# Mutating a nanobody against a Xanthomonadaceae transcriptional regulator

The target, a transcriptional regulator from Xanthomonadaceae: MVLTIGINMVFTIPMNPVEHAIEILGSAAALARACHQKPQAITRWRRSGRVPAHHAAAIESATGGTVSRHALRPDVFGAASDTQEVA

The starting nanobody, numbered sequentially: QVQLVESGGGLVQAGGSLRLSCAASGSTSSIDNMGWYRQAPGKERELVAAIRWSDGSTYYADSVKGRFTISRDNAKNTVYLQMNSLKPEDTAVYYCAAEDDDGDNIYWGQGTQVTVSS

Backbone model:
Amino acid sequence: MVLTIGINMVFTIPMNPVEHAIEILGSAAALARACHQKPQAITRWRRSGRVPAHHAAAIESATGGTVSRHALRPDVFGAASDTQEVA
Amino acid sequence: QVQLVESGGGLVQAGGSLRLSCAASGSTSSIDNMGWYRQAPGKERELVAAIRWSDGSTYYADSVKGRFTISRDNAKNTVYLQMNSLKPEDTAVYYCAAEDDDGDNIYWGQGTQVTVSS
């Protein structure tokens, strides 16, 4: 996602991957269950836009790969391949 | 603030076993998870196994399920990775990592080489 200005385009702020996962799973509670976490942890993750790296694989699996570990923790797993960024 | 010291890597023949250790010291009270990642040359970093400190629940990558077992010694702030039935594709540098509850901080060990010869 890129920030784009011009021709009546609105700023496109990247949906944080936590919100994307919640959208796919249907609720914050569903995300909490997938990670074996209490709902309070999800509230913190929504606010930060970050999950602990050790939950990234579970979230990727629960979303059928739509929210990848690379989207959730690029600092740990590397950037998502569709951005064509390397190292 | 958190220091991680790995040990137990080495060279082993396929089908063999190794046991990795990772001892954590320093400001460890906020750490909720410890585990191992691995990275081979030209490959992406992979989470291999992890154990949550609060409830002992475990995670394993599909590629290692049934062969690797993660465990912990709470008294020593140490986690262990028992690696059995090793394959050449398990060859990598294995990094111990410790992460707090919210993922705000992740701490890494220096890495230990595991080489599995065919």
């Amino acid at each position: 996602m890129v920030l784009t200005i011009g021709i009546n385009m609105v700023f496109t702020i990247p949906m944080n991957p936590v919100e994307h996962a919640i959208e796919i799973l249907g609720s914050a509670a569903a995300l909490a269950r997938a990670c074996h976490q209490k709902p309070q942890a999800i509230t913190r993750w929504r606010r930060s836009g970050r999950v602990p790296a050790h939950h990234a694989a579970a979230i990727e699996s629960a979303t059928g790969g739509t929210v990848s570990r690379h989207a959730l923790r690029p600092d740990v797993f590397g950037a998502a391949s569709d951005t064509q960024e390397v190292a | 603030q958190v220091q991680l010291v790995e040990s137990g890597g080495g060279l082993v023949q396929a089908g063999g076993s190794l046991r990795l250790s990772c001892a954590a010291s320093g400001s460890t009270s906020s750490i909720d998870n410890m585990g191992w990642y691995r990275q081979a040359p030209g490959k992406e970093r992979e989470l291999v196994a992890a154990i949550r400190w609060s409830d002992g629940s475990t995670y394993y990558a599909d590629s290692v399920k049934g062969r690797f077992t993660i465990s912990r010694d709470n008294a020593k702030n140490t986690v262990y990775l028992q690696m059995n039935s090793l394959k050449p594709e398990d060859t990598a540098v294995y990094y111990c990592a410790a992460e707090d509850d919210d993922g705000d901080n992740i701490y890494w060990g220096q890495g230990t080489q595991v080489t599995v010869s065919s």

Every structure and binding effect described here is computed, not measured.

## Design 1: E to D at position 99, D to L at position 101

What happens when one CDR3 acid is shortened and another turns hydrophobic?

Result: The pair ranks worse than the starting nanobody. The original E99 hydrogen-bonds to target A53 and H54 and forms a salt bridge with R73, while D101 pairs with target R44. The mutant has no reliable pose, and either lost reach or lost charge could be responsible.

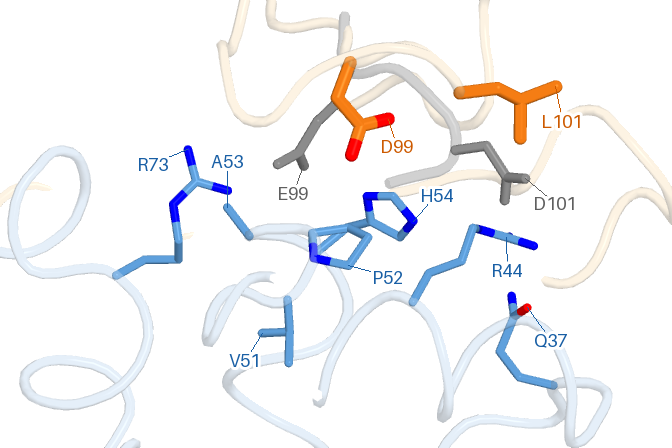
The mutations at 99 and 101, overlaid on the earlier pose near target R44, H54 and R73, with old side chains gray, new ones orange and target residues blue. These views use one predicted model apiece and draw its polar contacts as dashes; the text counts only contacts that most of the models share.

## Design 2: D to Y at position 101

Does an aromatic ring suit this CDR3 position?

Result: It is predicted to impair binding. Tyrosine cannot reproduce the salt bridge to target R44, and the complex becomes uncertain. In this background, that charge pair may help hold the nanobody in place.

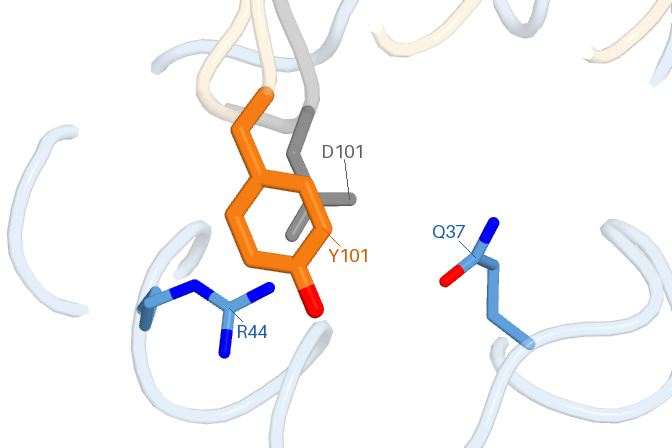
D to Y at position 101, overlaid on the earlier pose near target Q37 and R44.

## Design 3: R to E at position 52, W to T at position 53

How does CDR2 take a charge reversal beside a smaller side chain?

Result: This design ranks far better and becomes the incumbent. The old R52 only grazes the target, whereas E52 hydrogen-bonds to target Q37 and H54. Binder Y59 leaves target A57 to bond with Q37 and rest against H54 and H55, though binder E99 loses some packing.

Neither residue at binder position 53 makes steady contact. Glutamate, a good acceptor for amide and histidine donors, is therefore the likelier cause, but the mutations are not separated.

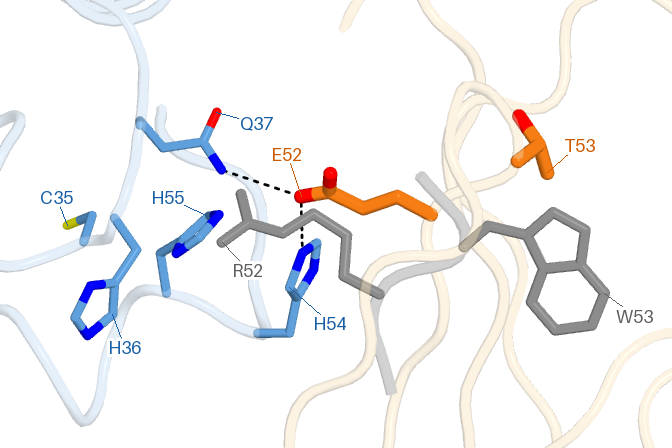
The mutations at 52 and 53, with target Q37, H54 and H55.

## Design 4: N to S at position 33

Does a smaller polar residue matter in CDR1?

Result: The ranking is essentially unchanged, and the incumbent stays. N33 lies against target H54, which serine hardly reaches, so this contact seems to contribute little.

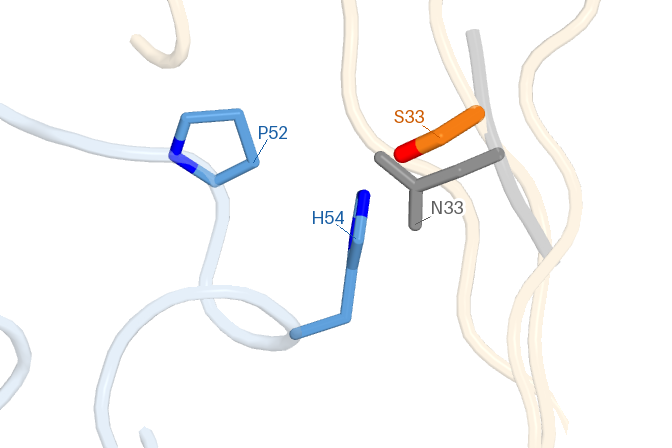
N to S at position 33, with target P52 and H54.

## Design 5: Y to F at position 59, E to P at position 99

What follows from removing a CDR2 hydroxyl and putting proline in CDR3?

Result: Predicted binding is greatly impaired, and no dependable pose emerges. Phenylalanine lacks the hydroxyl available for bonding to target Q37. Proline cannot replace the salt bridge to target R73, and it constrains the backbone. Either could explain the drop.

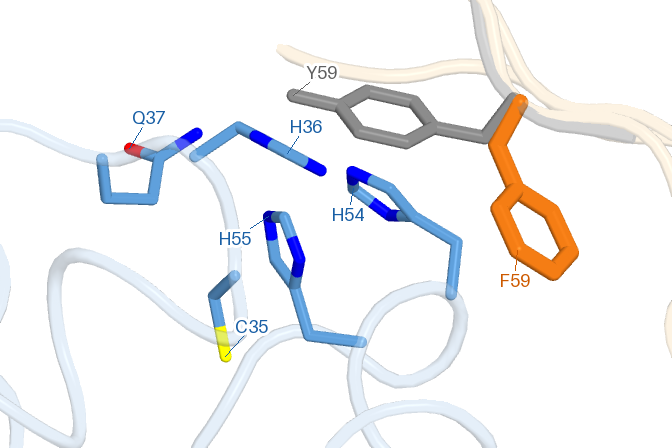
Y to F at position 59, overlaid on the earlier pose near target Q37, H54 and H55.

## Design 6: G to L at position 103

What does adding a hydrophobic side chain to CDR3 do?

Result: It is predicted to improve binding, and this design takes over as the incumbent. Leucine keeps glycine's backbone hydrogen bond to target R50 and adds packing against R50, V51 and P52, plausibly covering nonpolar surface that glycine leaves bare.

Elsewhere, binder D32 gains a salt bridge to target R44. Binder Y37 bonds to the backbone of target H54, and binder E52 settles against that histidine.

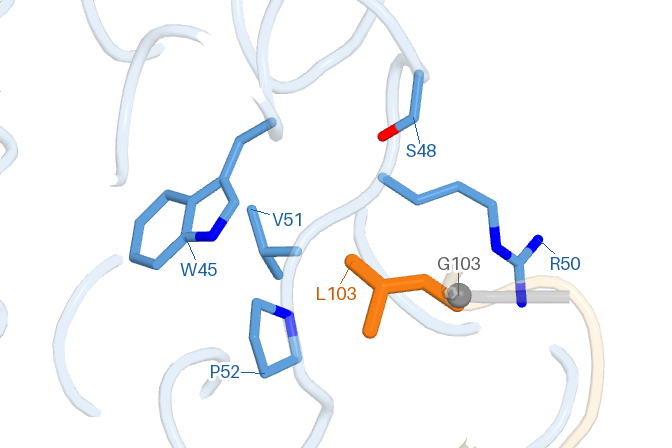
G to L at position 103, with target R50, V51 and P52.

## Design 7: A to L at position 50, L to V at position 103

How does more bulk in CDR2 combine with less in CDR3?

Result: The combination ranks far worse. In the incumbent, A50 sits against target H54 and L103 covers target R50 to P52. The mutant cannot be placed with confidence, so crowding at the first site and shorter reach at the second both remain possible.

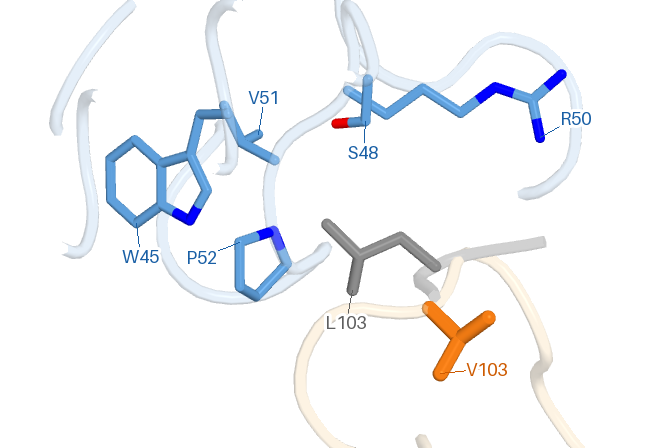
L to V at position 103, with target R50, V51 and P52.

## Design 8: N to S at position 33, E to T at position 52

Can small hydroxyl residues serve in both CDR1 and CDR2?

Result: Binding is predicted to suffer badly, with no convincing pose. The incumbent's E52 hydrogen-bonds to target Q37, H54 and H55, a network that short, neutral threonine probably cannot span. Since S33 makes little difference in design 4, position 52 is the stronger suspect.

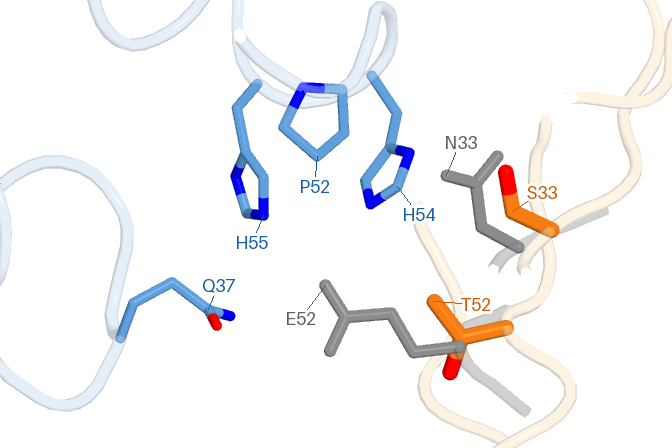
The mutations at 33 and 52, with target Q37, H54 and H55.

## Design 9: D to E at position 101, I to A at position 106

What comes of lengthening one CDR3 side chain and trimming another?

Result: The design ranks below the incumbent. D101 by now only brushes target R44, and E101 finds no steady partner. I106 skims target A53, R73, D75 and V76, and alanine loses just the touch on A53. Such marginal contacts do not clearly explain the decline.

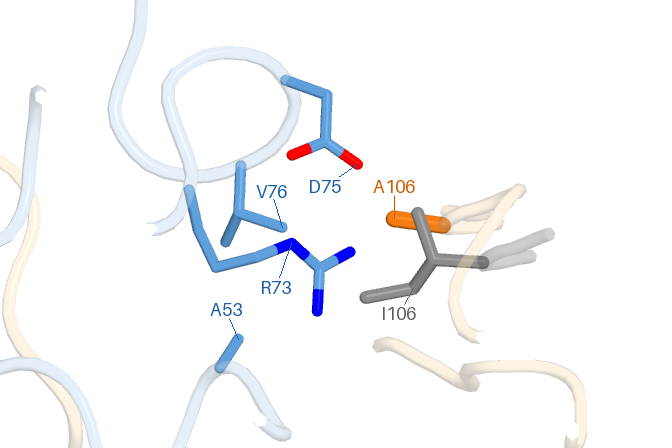
I to A at position 106, with target A53, R73, D75 and V76.

## Design 10: N to S at position 33, L to H at position 103

How does a polar ring in CDR3 fare alongside serine in CDR1?

Result: Together they are predicted to impair binding. S33 again scarcely reaches target H54. H103 only grazes target R50, giving up leucine's backbone bond and packing, and the bonds from binder D32 and Y37 disappear too. Given design 4, histidine's poorer fit is the likelier cause.

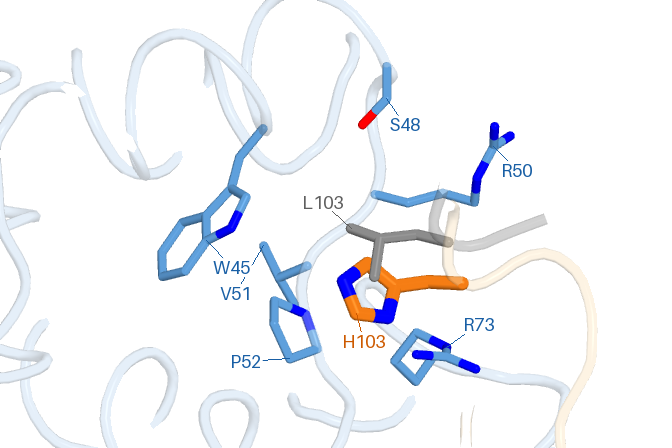
L to H at position 103, with target R50, V51 and P52.

## Design 11: E to K at position 52

Does the sign of this CDR2 charge matter?

Result: Lysine ranks far worse and leaves the pose unresolved. It cannot accept hydrogen bonds as glutamate can from target Q37, H54 and H55. With the earlier arginine and threonine, this suggests a need for an acceptor with enough reach.

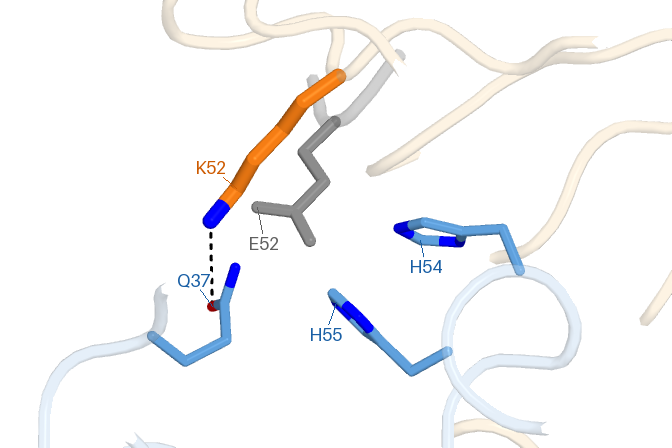
E to K at position 52, with target Q37, H54 and H55.

## Design 12: S to K at position 57, L to G at position 103

What if CDR2 gains a lysine while CDR3 returns to glycine?

Result: Predicted binding stays about level, so the incumbent remains. S57 has no steady contact, but K57 reaches the backbone of target H36. G103 keeps the bond to target R50 without leucine's packing, and binder D32 loses its salt bridge. Since leucine outranks glycine in design 6, lysine may be making up the difference.

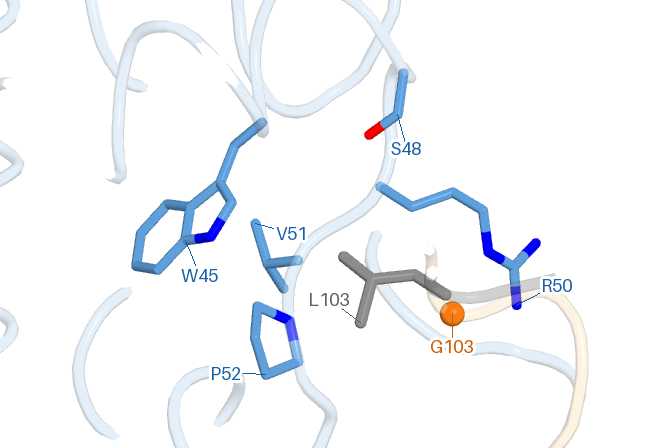
L to G at position 103, with target R50, V51 and P52.

## Design 13: D to E at position 32, I to W at position 106

How do larger side chains in CDR1 and CDR3 behave?

Result: They are predicted to impair binding severely. Yet E32 preserves the salt bridge to target R44, and W106 packs against target A53 and V76, which isoleucine only skims. The contacts do not account for the loss, and neither mutation is tested alone.

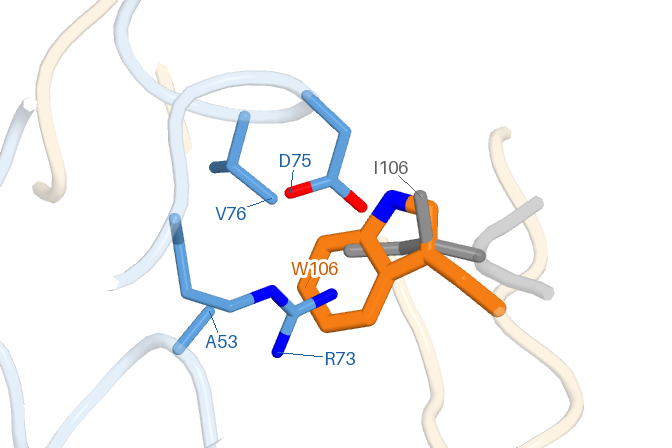
I to W at position 106, with target A53, R73, D75 and V76.

## Design 14: A to L at position 50, L to E at position 103

What does an acid in CDR3 do when paired with leucine in CDR2?

Result: This pair falls far below the incumbent and has no trustworthy pose. Glutamate puts charge where leucine covers target R50, V51 and P52. However, binder L50 is shared with design 7 and could be responsible in both.

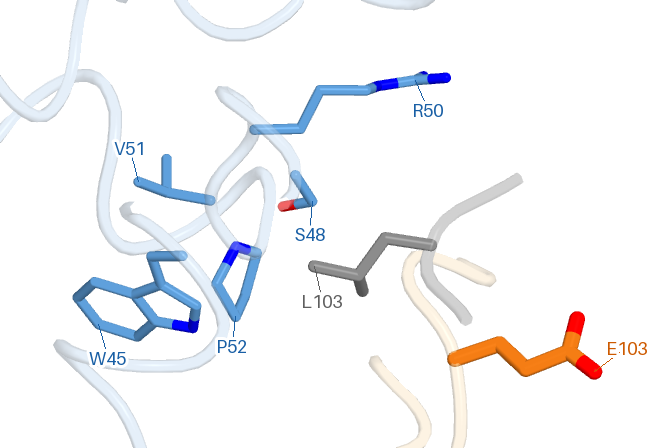
L to E at position 103, with target R50, V51 and P52.

## Design 15: A to L at position 50

What does this CDR2 mutation do alone?

Result: It ranks far worse, again without a reliable pose. Alanine fits against target H54, and leucine probably crowds it. This mutation is enough to explain designs 7 and 14, which therefore say little about valine or glutamate at binder position 103.

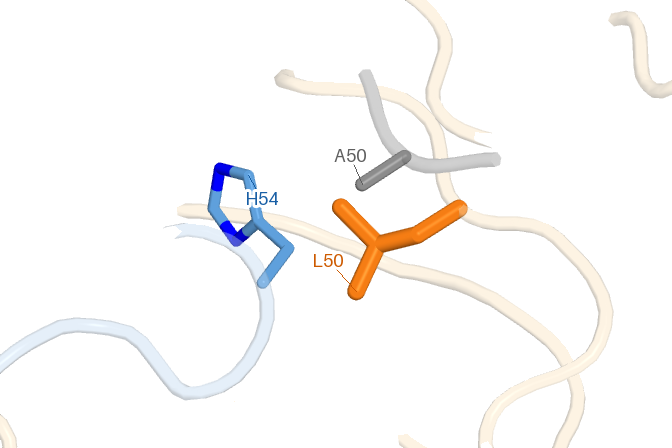
A to L at position 50, with target H54.

## Design 16: Y to L at position 59, E to N at position 99

Can leucine replace a CDR2 ring while an amide replaces a CDR3 acid?

Result: Predicted binding drops sharply, and the model cannot settle on a pose. Leucine lacks the ring and hydroxyl that meet target H54, H55 and Q37, and asparagine cannot form a salt bridge with target R73. As in design 5, the blame cannot be divided.

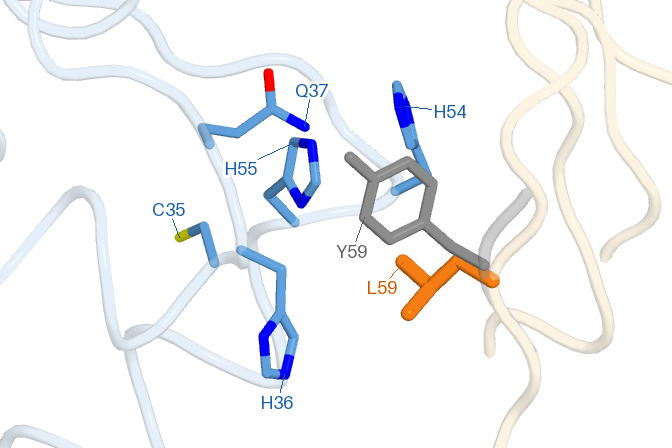
Y to L at position 59, with target Q37, H54 and H55.

## Design 17: T to L at position 53, L to G at position 103

What happens when CDR2 gains a leucine and CDR3 loses one?

Result: The design ranks worse. Binder position 53 still makes no steady contact, and G103 only brushes target R50 and R73. Binder D101 regains its salt bridge to target R44, but the contacts gained in design 6 vanish. Unlike lysine in design 12, L53 appears to offer no compensation.

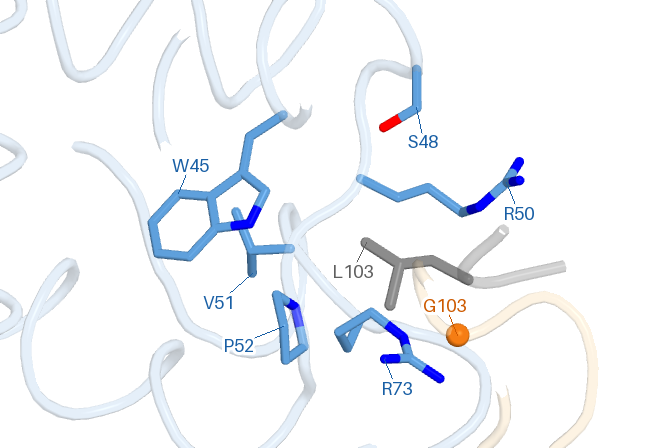
L to G at position 103, with target R50, V51, P52 and R73.

## Design 18: S to K at position 57, D to Y at position 101

How do lysine in CDR2 and tyrosine in CDR3 work together?

Result: They are predicted to improve binding, making this the new incumbent. K57 again bonds to the backbone of target H36. Y101 packs against target R44 and makes a backbone hydrogen bond with it, where aspartate hardly touches. Binder D104 gains a salt bridge to target R50, while binder E52 loses its packing on target H54.

The same tyrosine ranks worse in design 2, where it removes a salt bridge. Here binder D32 already pairs with target R44, which may free position 101 for a ring. Neither mutation is isolated in this background, so the gain belongs to the pair.

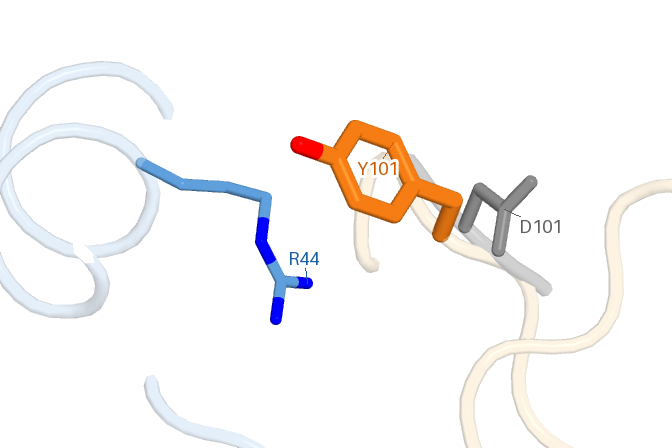
D to Y at position 101, with target R44.

## The best design

Design 18 is the best overall, ranking far above the start with a confidently predicted interface. It carries E52, T53, K57, Y101 and L103.

Its sequence: QVQLVESGGGLVQAGGSLRLSCAASGSTSSIDNMGWYRQAPGKERELVAAIETSDGKTYYADSVKGRFTISRDNAKNTVYLQMNSLKPEDTAVYYCAAEDYDLDNIYWGQGTQVTVSS

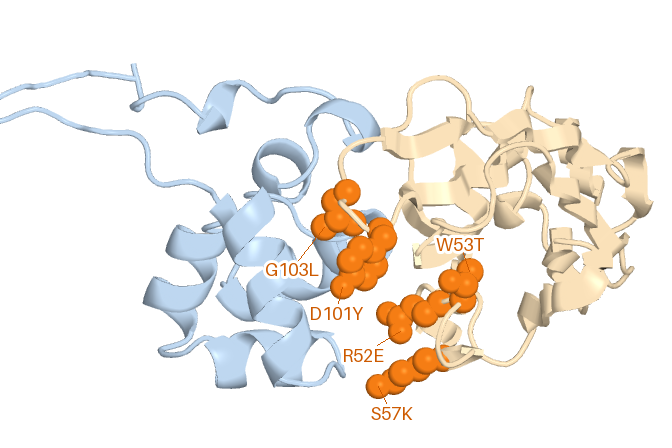
The whole final complex, with the target pale blue, the binder pale orange and side chains that differ from the start as orange spheres.

## What this target wants from a binder

Around target Q37, H54 and H55, the predictions favor a long hydrogen-bond acceptor at binder position 52 and a small residue at 50, here glutamate and alanine. They also support keeping Y59 and E99, the latter paired with target R73, although both are only ever mutated alongside another residue.

In CDR3 they favor leucine at 103, covering target R50 to P52. Binder acids D32 and D104 meet target R44 and R50, and in that setting Y101 is favored together with K57. Framework residues complete the modelled interface: binder Y37, R45 and W108 pack on target V76, L47 on target H54, and E44 bonds to target H70.

The predictions argue against bulk at binder position 50, positive charge at 52 and, less directly, histidine at 103. They also discourage removing an acid from target R44 when no other is there to take its place.